Interviewer: A histidine sits amid the helices of this site, with lysines and arginines spread around it. The target is a core-binding (CB) domain-containing protein from unclassified Gammaproteobacteria.

Target sequence: MQQTEAAICEGRHFKTVESRKHTLQETIDRYLKFVLPSKKPNSQKDQSKQLKWWERSIGYLSLADVTPAIIAEQRDKLSQGKTPKGNDRTPATVNRYLAILSHLFTLSVKEWGWAYENPVLKVTRLL

Starting minibinder, 64 residues: MSLFSDGDDFDLEFLDEMFDEFYDAYEDLASGGSDDDDDDDVDDEAEQTLLNLFFDYQIYLDEQ

Backbone model:
Amino acid sequence: MQQTEAAICEGRHFKTVESRKHTLQETIDRYLKFVLPSKKPNSQKDQSKQLKWWERSIGYLSLADVTPAIIAEQRDKLSQGKTPKGNDRTPATVNRYLAILSHLFTLSVKEWGWAYENPVLKVTRLL
Amino acid sequence: MSLFSDGDDFDLEFLDEMFDEFYDAYEDLASGGSDDDDDDDVDDEAEQTLLNLFFDYQIYLDEQ
């Protein structure tokens, strides 16, 4: 049991060295430059808006520091916040913000090698 | 080391298409306004189904 935990921790340590070299802002910038231009115009606008929200909120963090706990905190902040009209933000909207972040992290793991794992998959979606 | 360029491009392309299908469903519901305000969002079961499939596929890929 402890040997398995130690091996997992050591593997995570080596891979988190790479994820400490890149901020979420840098990762968002890469997505905006190389991925987003192939999308439909309205999708580009909507995804850019949502990614800029993440950038303003936690973009300063290294990828290693974007944990499931931090993402859940931002999910709750979005869910508990009010829209400009004073309405509760819908679960569908909050889940859209999670979806774009999840897509970003899957690319970071699978295509770019900048992140070890996708932490958004460990965050419970609303509804 | 160029193993990353030899990654499974089909799985990532399919994931990107699923994500785009999710966003196309959203755009159809939002009636095409240029307003970025969250107040205009609509909760729809078809969109939530696509979103759940998108997340389930990512979980599947992570388990491979």
């Amino acid at each position: 049991m402890q040997q398995t935990e130690a091996a997992i921790c050591e593997g995570r340590h080596f891979k988190t060295v790479e994820s400490r070299k890149h901020t979420l802002q840098e990762t968002i910038d890469r997505y905006l430059k190389f991925v987003l231009p192939s999308k439909k115009p309205n999708s580009q606008k909507d995804q850019s808006k949502q990614l800029k929200w993440w950038e303003r909120s936690i973009g300063y963090l290294s990828l290693a520091d974007v944990t499931p706990a931090i993402i859940a905190e931002q999910r709750d902040k979005l869910s508990q916040g009010k829209t400009p009209k004073g309405n509760d933000r819908t679960p569908a909207t909050v889940n859209r913000y999670l979806a774009i972040l999840s897509h970003l992290f899957t690319l970071s793991v699978k295509e770019w090698g900048w992140a070890y794992e996708n932490p958004v998959l460990k965050v419970t979606r609303l509804l | 080391m160029s193993l990353f360029s030899d990654g499974d491009d089909f799985d990532l392309e399919f994931l990107d298409e699923m994500f785009d299908e999710f966003y196309d469903a959203y755009e159809d519901l939002a009636s095409g306004g240029s307003d970025d305000d969250d107040d205009d969002d609509v909760d729809d079961e078809a969109e939530q189904t696509l979103l759940n499939l998108f997340f389930d596929y990512q979980i599947y890929l992570d388990e491979q």

How do they meet?

Designer: Two binder helices lie near that histidine, the target's His103, and the acidic loop between them reaches toward basic side chains. All structures and outcomes here are model predictions, untested by experiment. Substitutions are in the binder, their contact partners are in the target, and each mutant is compared with the baseline, the best design so far.

Interviewer: Take Leu12Asp/Tyr23Asp/Phe55Tyr. On the first helix, Leu12 lies against Lys110 and Glu111, and Tyr23 hydrogen-bonds to Gln50. On the second, Phe55 covers Leu98, Ala99 and Leu121. Is predicted binding gained or reduced?

Designer: Greatly reduced, with no reliable placement of the binder. Adding charge or polarity at packing positions is probably costly, but the effects can't be separated.

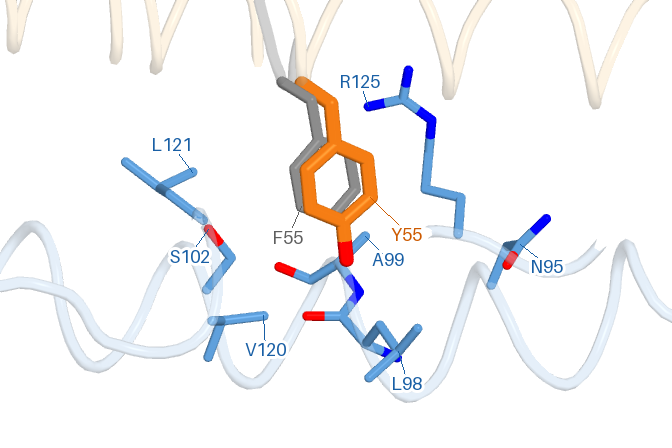
Phe55Tyr near the target's Leu98, Ala99 and Leu121, with the old side chain gray, the new one orange and target residues blue. The close-ups each come from a single predicted structure, whose polar contacts are dashed; the discussion ignores those that don't recur across predictions.

Interviewer: Phe22, on the first helix, rests against Arg96 and Ala99. Is modelled binding diminished in Phe22Leu?

Designer: No, it is enhanced, and this becomes the baseline. Leucine only grazes Ala99, while the binder's Asp41 gains hydrogen bonds to Thr90 and the Thr93 backbone. The smaller side chain may let the loop settle.

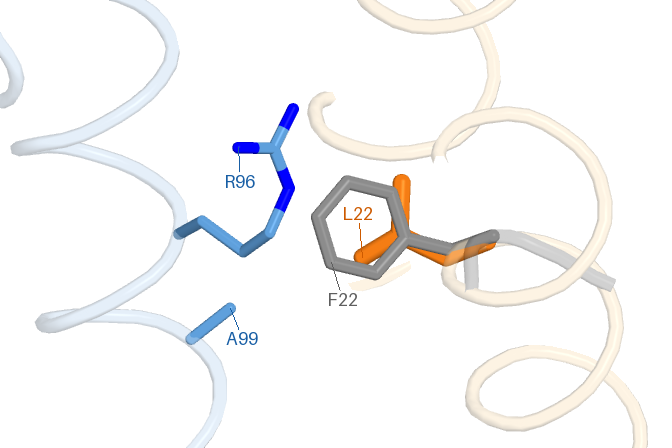
Phe22Leu beside the target's Arg96 and Ala99.

Interviewer: Leu12 meets Lys110, Leu15 meets His103 and Thr106, and the loop's Asp39 hydrogen-bonds to Thr83 and Asn87. Does Leu12Met/Leu15Ile/Asp39Asn strengthen or weaken the predicted complex?

Designer: Weakens it greatly. The binder shifts, neither helix position keeps a steady contact, and Asn39 merely brushes Thr90 and Ala92. Side-chain shape and loop charge could both matter.

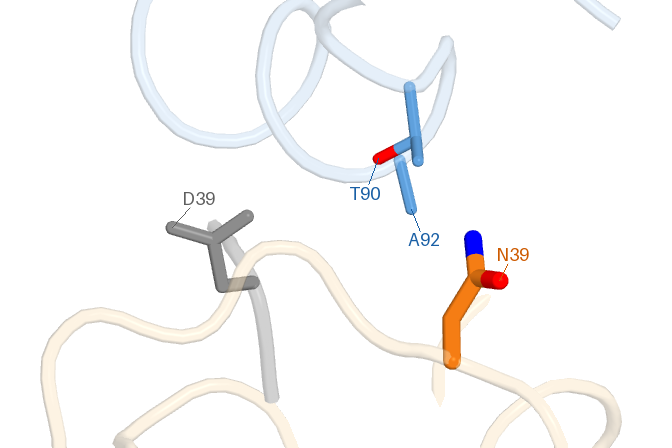
Asp39Asn near the target's Thr90 and Ala92, with the old binder overlaid on the new pose.

Interviewer: Leu3 has no steady partner, Phe19 on the first helix nestles among Gln47, Ala99, Ile100 and His103, and the loop's Asp41 pairs with Arg96. Does Leu3Ile/Phe19His/Asp41Gln improve or worsen computed binding?

Designer: Worsens it. His19 hydrogen-bonds to His103, but the binder moves and neither Ile3 nor Gln41 holds the target. The new bond apparently can't offset the lost packing and salt bridge.

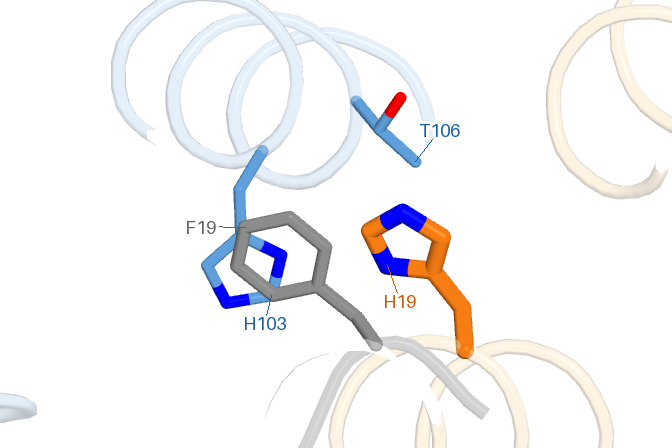
Phe19His by the target's His103 and Thr106, with the old binder overlaid on the new pose.

Interviewer: Phe19Ser/Tyr23Gln/Asn52Asp replaces that same phenylalanine, the tyrosine bonded to Gln50, and a second-helix asparagine bonded to Arg125. How is it predicted to fare?

Designer: Far worse, with no dependable pose. Removing both rings may leave too little packing, though no single cause is isolated.

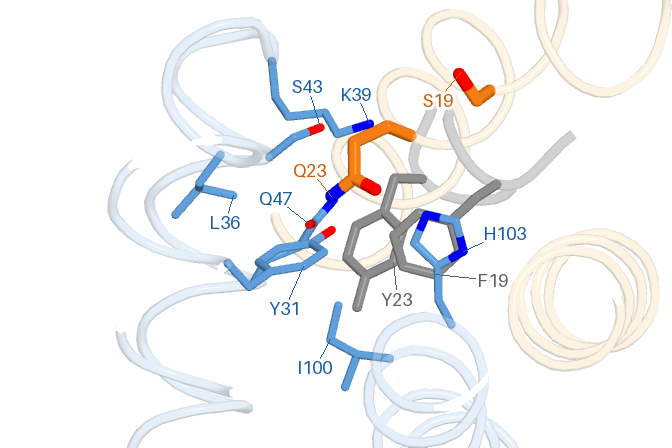
Phe19Ser/Tyr23Gln near the target's Gln47, Ile100 and His103, with the mutant overlaid on the earlier pose.

Interviewer: On the second helix, Leu51 touches Asn95, and Leu61's backbone bonds to Lys110. Is predicted binding gained or reduced with Leu51Phe/Leu61Phe?

Designer: Sharply reduced. Phe51 reaches Arg96 and Ala99, Phe61 finds no steady partner, and some of the loop's hydrogen bonds disappear. The extra bulk may disturb the fit.

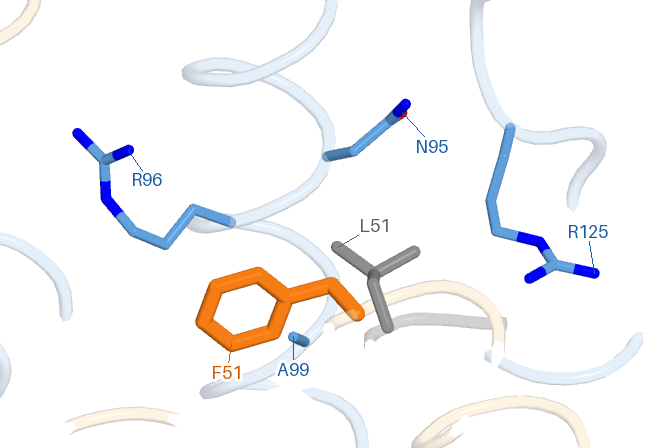
Leu51Phe among the target's Asn95, Arg96, Ala99 and Arg125.

Interviewer: With Phe19His alone, replacing the ring against Ala99 and Ile100, is modelled binding diminished?

Designer: Yes. His19 ends up on Thr106, the binder's Tyr23 moves onto Ala99 and Ile100, and Leu12 loses its partners. The more polar ring seems a less dependable anchor for the helix.

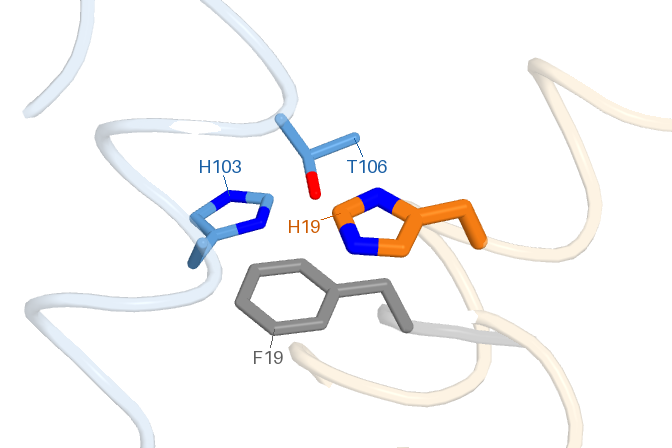
Phe19His near the target's His103 and Thr106, with the old binder overlaid on the new pose.

Interviewer: Asn52 hydrogen-bonds to Arg125. Does Asn52Asp by itself strengthen or weaken the predicted complex?

Designer: Weakens it. Aspartate makes a salt bridge to Arg125, but the binder shifts and Leu15 leaves His103 and Thr106. The local gain apparently comes at the expense of packing elsewhere.

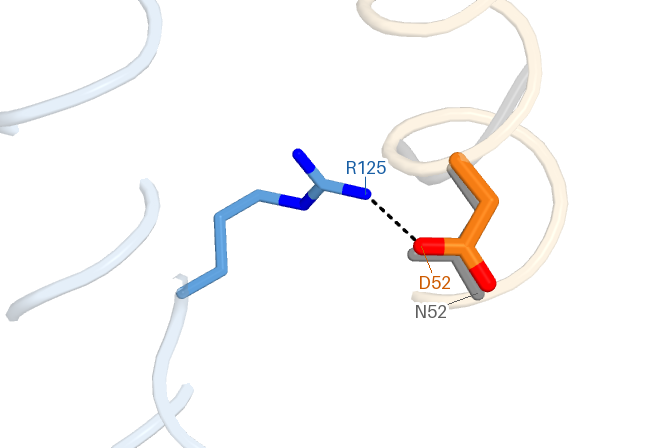
Asn52Asp beside the target's Arg125.

Interviewer: Consider Phe19His/Tyr26Val/Asp39Pro. Phe19 covers Ile100, Tyr26 on the first helix leans on Arg96, and Asp39 grips Thr83 and Asn87. Does computed binding improve or worsen?

Designer: Neither; it looks neutral, and the baseline stays. His19 keeps Ile100 and His103, Val26 keeps Arg96, and Pro39 touches Asp46 and bonds to Arg96 through its backbone. The rearranged loop may compensate for the histidine.

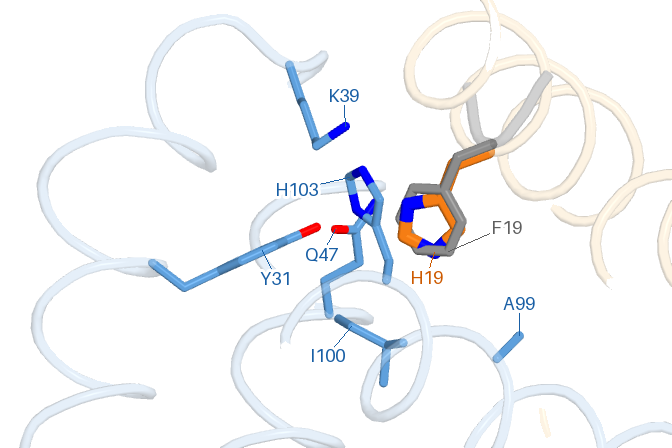
Phe19His near the target's Ala99, Ile100 and His103.

Interviewer: How is Asp39Pro alone predicted to fare, replacing the aspartate that holds Thr83, Lys85 and Asn87?

Designer: Worse. Proline scarcely reaches Thr90, and the first helix slips. Its side chain can't replace those hydrogen bonds, and the alternative loop contacts evidently depend on accompanying changes.

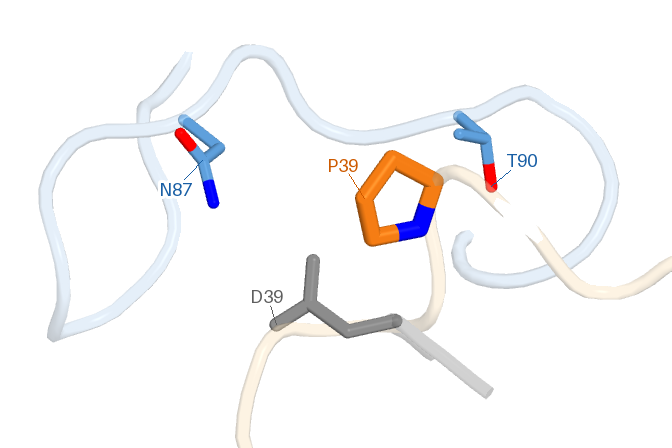
Asp39Pro near the target's Asn87 and Thr90, with the old binder overlaid on the new pose.

Interviewer: Asp24, on the first helix, forms a salt bridge with Lys40, and Asp41 with Arg96. Is predicted binding gained or reduced with Asp24Asn/Asp41Tyr?

Designer: Reduced. Asn24 loses contact, while Tyr41 lies against Arg96 and hydrogen-bonds to it. Neutralizing these acids probably suits a basic surface poorly, even though other loop aspartates find new partners.

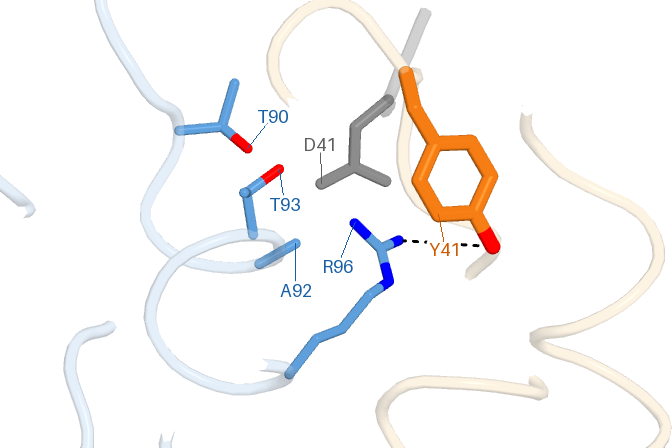
Asp41Tyr near the target's Thr90, Thr93 and Arg96.

Interviewer: Leu12 sits against Lys110 and Glu111, and the loop's Ser34 skims Lys45. Is modelled binding diminished in Leu12Ala/Ser34Asn?

Designer: Yes. Neither new residue makes steady contact, and the binder shifts. Alanine may be too short to reach the hydrocarbon stems of Lys110 and Glu111, though it isn't tried alone.

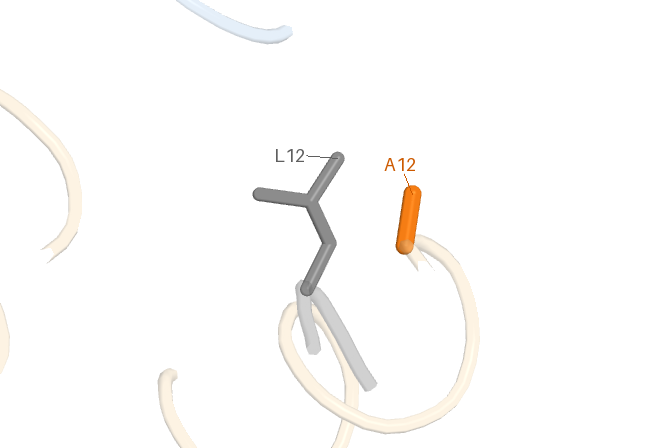
Leu12Ala, with the old binder overlaid on the new pose and no target residue close enough to draw.

Interviewer: Does Phe19Asn, removing the ring from Ala99, Ile100 and His103, strengthen or weaken the predicted complex?

Designer: Weakens it. Asparagine only brushes His103 and Thr106, and the binder's Tyr23 again slides onto the vacated patch. A small amide probably covers that nonpolar surface poorly.

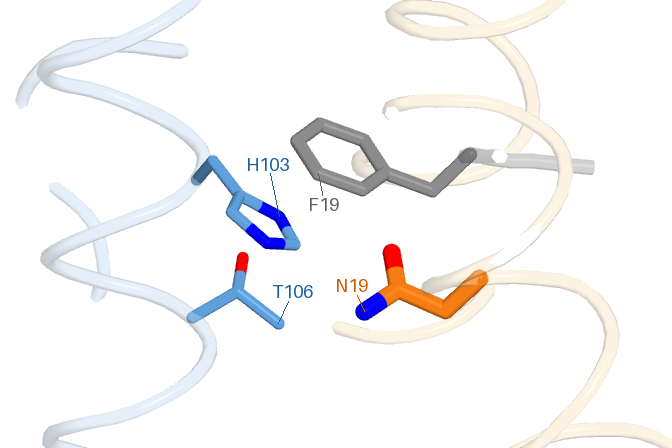
Phe19Asn near the target's His103 and Thr106, with the old binder overlaid on the new pose.

Interviewer: Tyr23 contacts Asp46, Gln47, Gln50 and Arg96, while the loop's Asp43 has no steady partner. Does Tyr23Gln/Asp43Glu improve or worsen computed binding?

Designer: Improves it, and both are carried forward. Gln23 lightly touches Ser43 and Gln47, Glu43 reaches Ala92, and the binder's Leu12 adds Leu107. Glutamine may suit this polar rim while Phe19 is present, but the contacts don't clearly explain the gain.

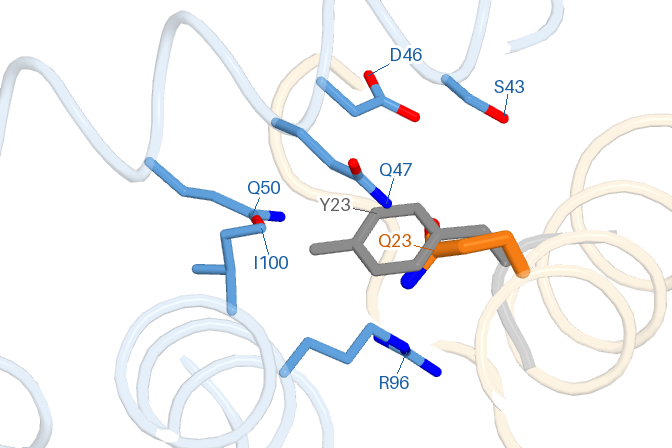
Tyr23Gln among the target's Ser43, Asp46, Gln47 and Gln50.

Interviewer: Asp8, on the first helix, has no steady contact, the loop's Asp36 grazes Lys85, and Glu47, on the second helix, pairs with Arg96. How is Asp8Ile/Asp36Val/Glu47Trp predicted to fare?

Designer: Better, making it the baseline. Ile8 lies against Lys110, Val36 against Asp46, and Trp47 against Ala92 and Arg96. Added packing plausibly outweighs the lost salt bridge, with credit belonging to the set.

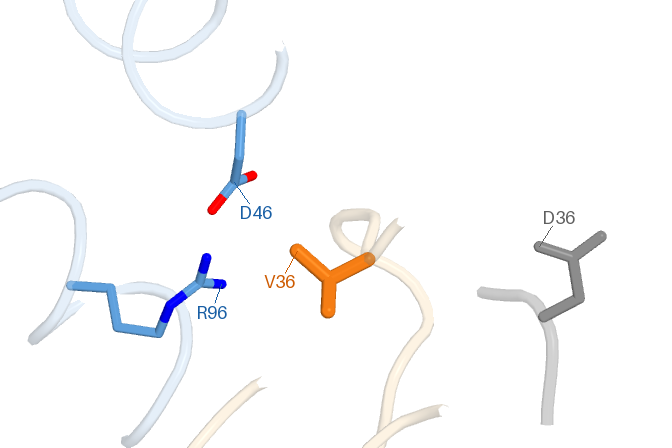
Asp36Val near the target's Asp46 and Arg96, with the old binder overlaid on the new pose.

Interviewer: Tyr26 now hydrogen-bonds to Thr93 as well as leaning on Arg96. Is predicted binding gained or reduced with Tyr26Val?

Designer: Greatly reduced. Valine still touches Arg96 but can't bond to Thr93, and the binder's Gln23 loses its bond to Asp46. Valine was tolerated in an earlier combination, so the tyrosine's value probably depends on its surroundings.

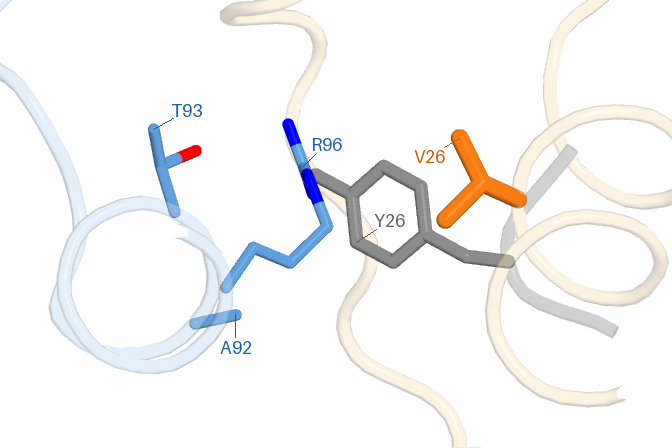
Tyr26Val near the target's Ala92, Thr93 and Arg96.

Interviewer: Phe19 still covers Ala99 and Ile100, and Asn52 still bonds to Arg125. Is modelled binding diminished in Phe19His/Asn52Asp?

Designer: Yes, severely, and no trustworthy pose emerges. Each substitution alone displaced an earlier baseline, so their costs may compound.

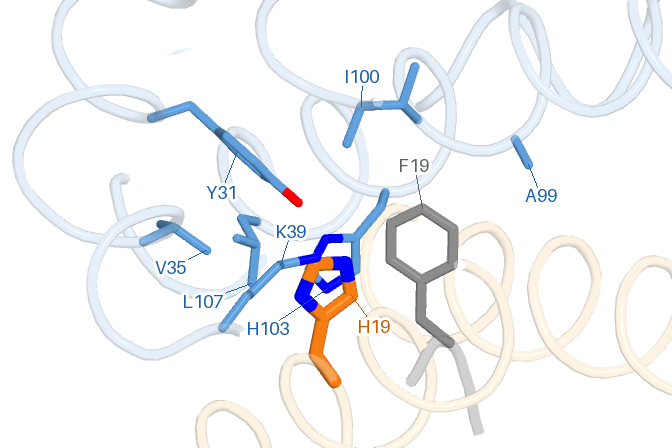
Phe19His near the target's Ala99, Ile100 and His103, with the mutant overlaid on the earlier pose.

Interviewer: Phe19 holds that patch, Asp41 now rests on Thr90, and Leu53, on the second helix, has no steady partner. Does Phe19His/Asp41Gln/Leu53Asp strengthen or weaken the predicted complex?

Designer: Weakens it greatly. None of the new residues holds the target, and the binder shifts, pulling Leu12 and Leu15 from their partners. Losing the phenylalanine likely contributes, but the others may too.

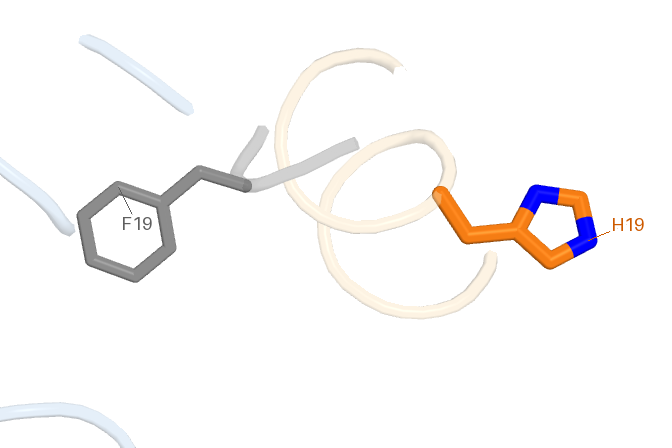
Phe19His, with the old binder overlaid on the new pose and no target residue close enough to draw.

Interviewer: Which design is best overall?

Designer: The one carrying Asp8Ile/Phe22Leu/Tyr23Gln/Asp36Val/Asp43Glu/Glu47Trp. It is predicted to bind far better than the start, with a confidently modelled interface.

Final sequence: MSLFSDGIDFDLEFLDEMFDELQDAYEDLASGGSDVDDDDDVEDEAWQTLLNLFFDYQIYLDEQ

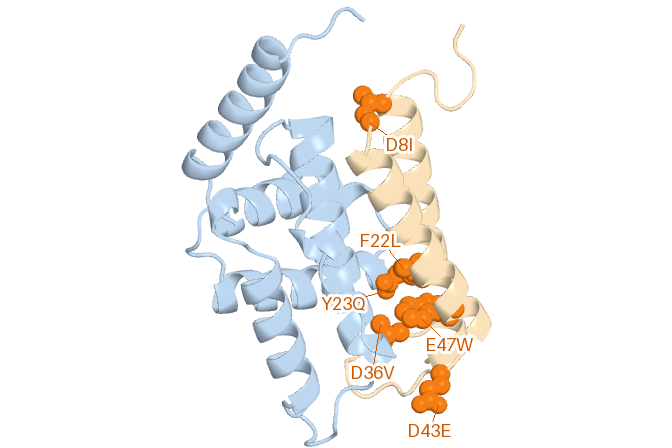
The final complex, with the target pale blue, the binder pale orange and side chains that differ from the start as orange spheres.

Interviewer: So what does this target want from a binder?

Designer: The predictions favor a nonpolar core: the binder's Phe19 on Ala99, Ile100 and His103, flanked by Leu12 and Leu15, with Phe54 and Phe55 opposite. They favor leucine over phenylalanine at 22 and, as a set, hydrophobic side chains at 8, 36 and 47.

Around that core, they favor hydrogen bonding, from the binder's Tyr26 to Thr93 and from its neutral Asn52 to Arg125, with glutamine accepted at 23. The best design also keeps Asp24 facing the target's Lys40, Asp38 facing Lys49 and Arg89, and Asp39 bonded to Thr83 and Asn87.

They generally disfavor polar residues at 19, a charge at 52, proline alone at 39, valine alone at 26, and phenylalanines at 51 and 61 together. In these models, a new salt bridge or hydrogen bond doesn't pay when the first helix slips out of place.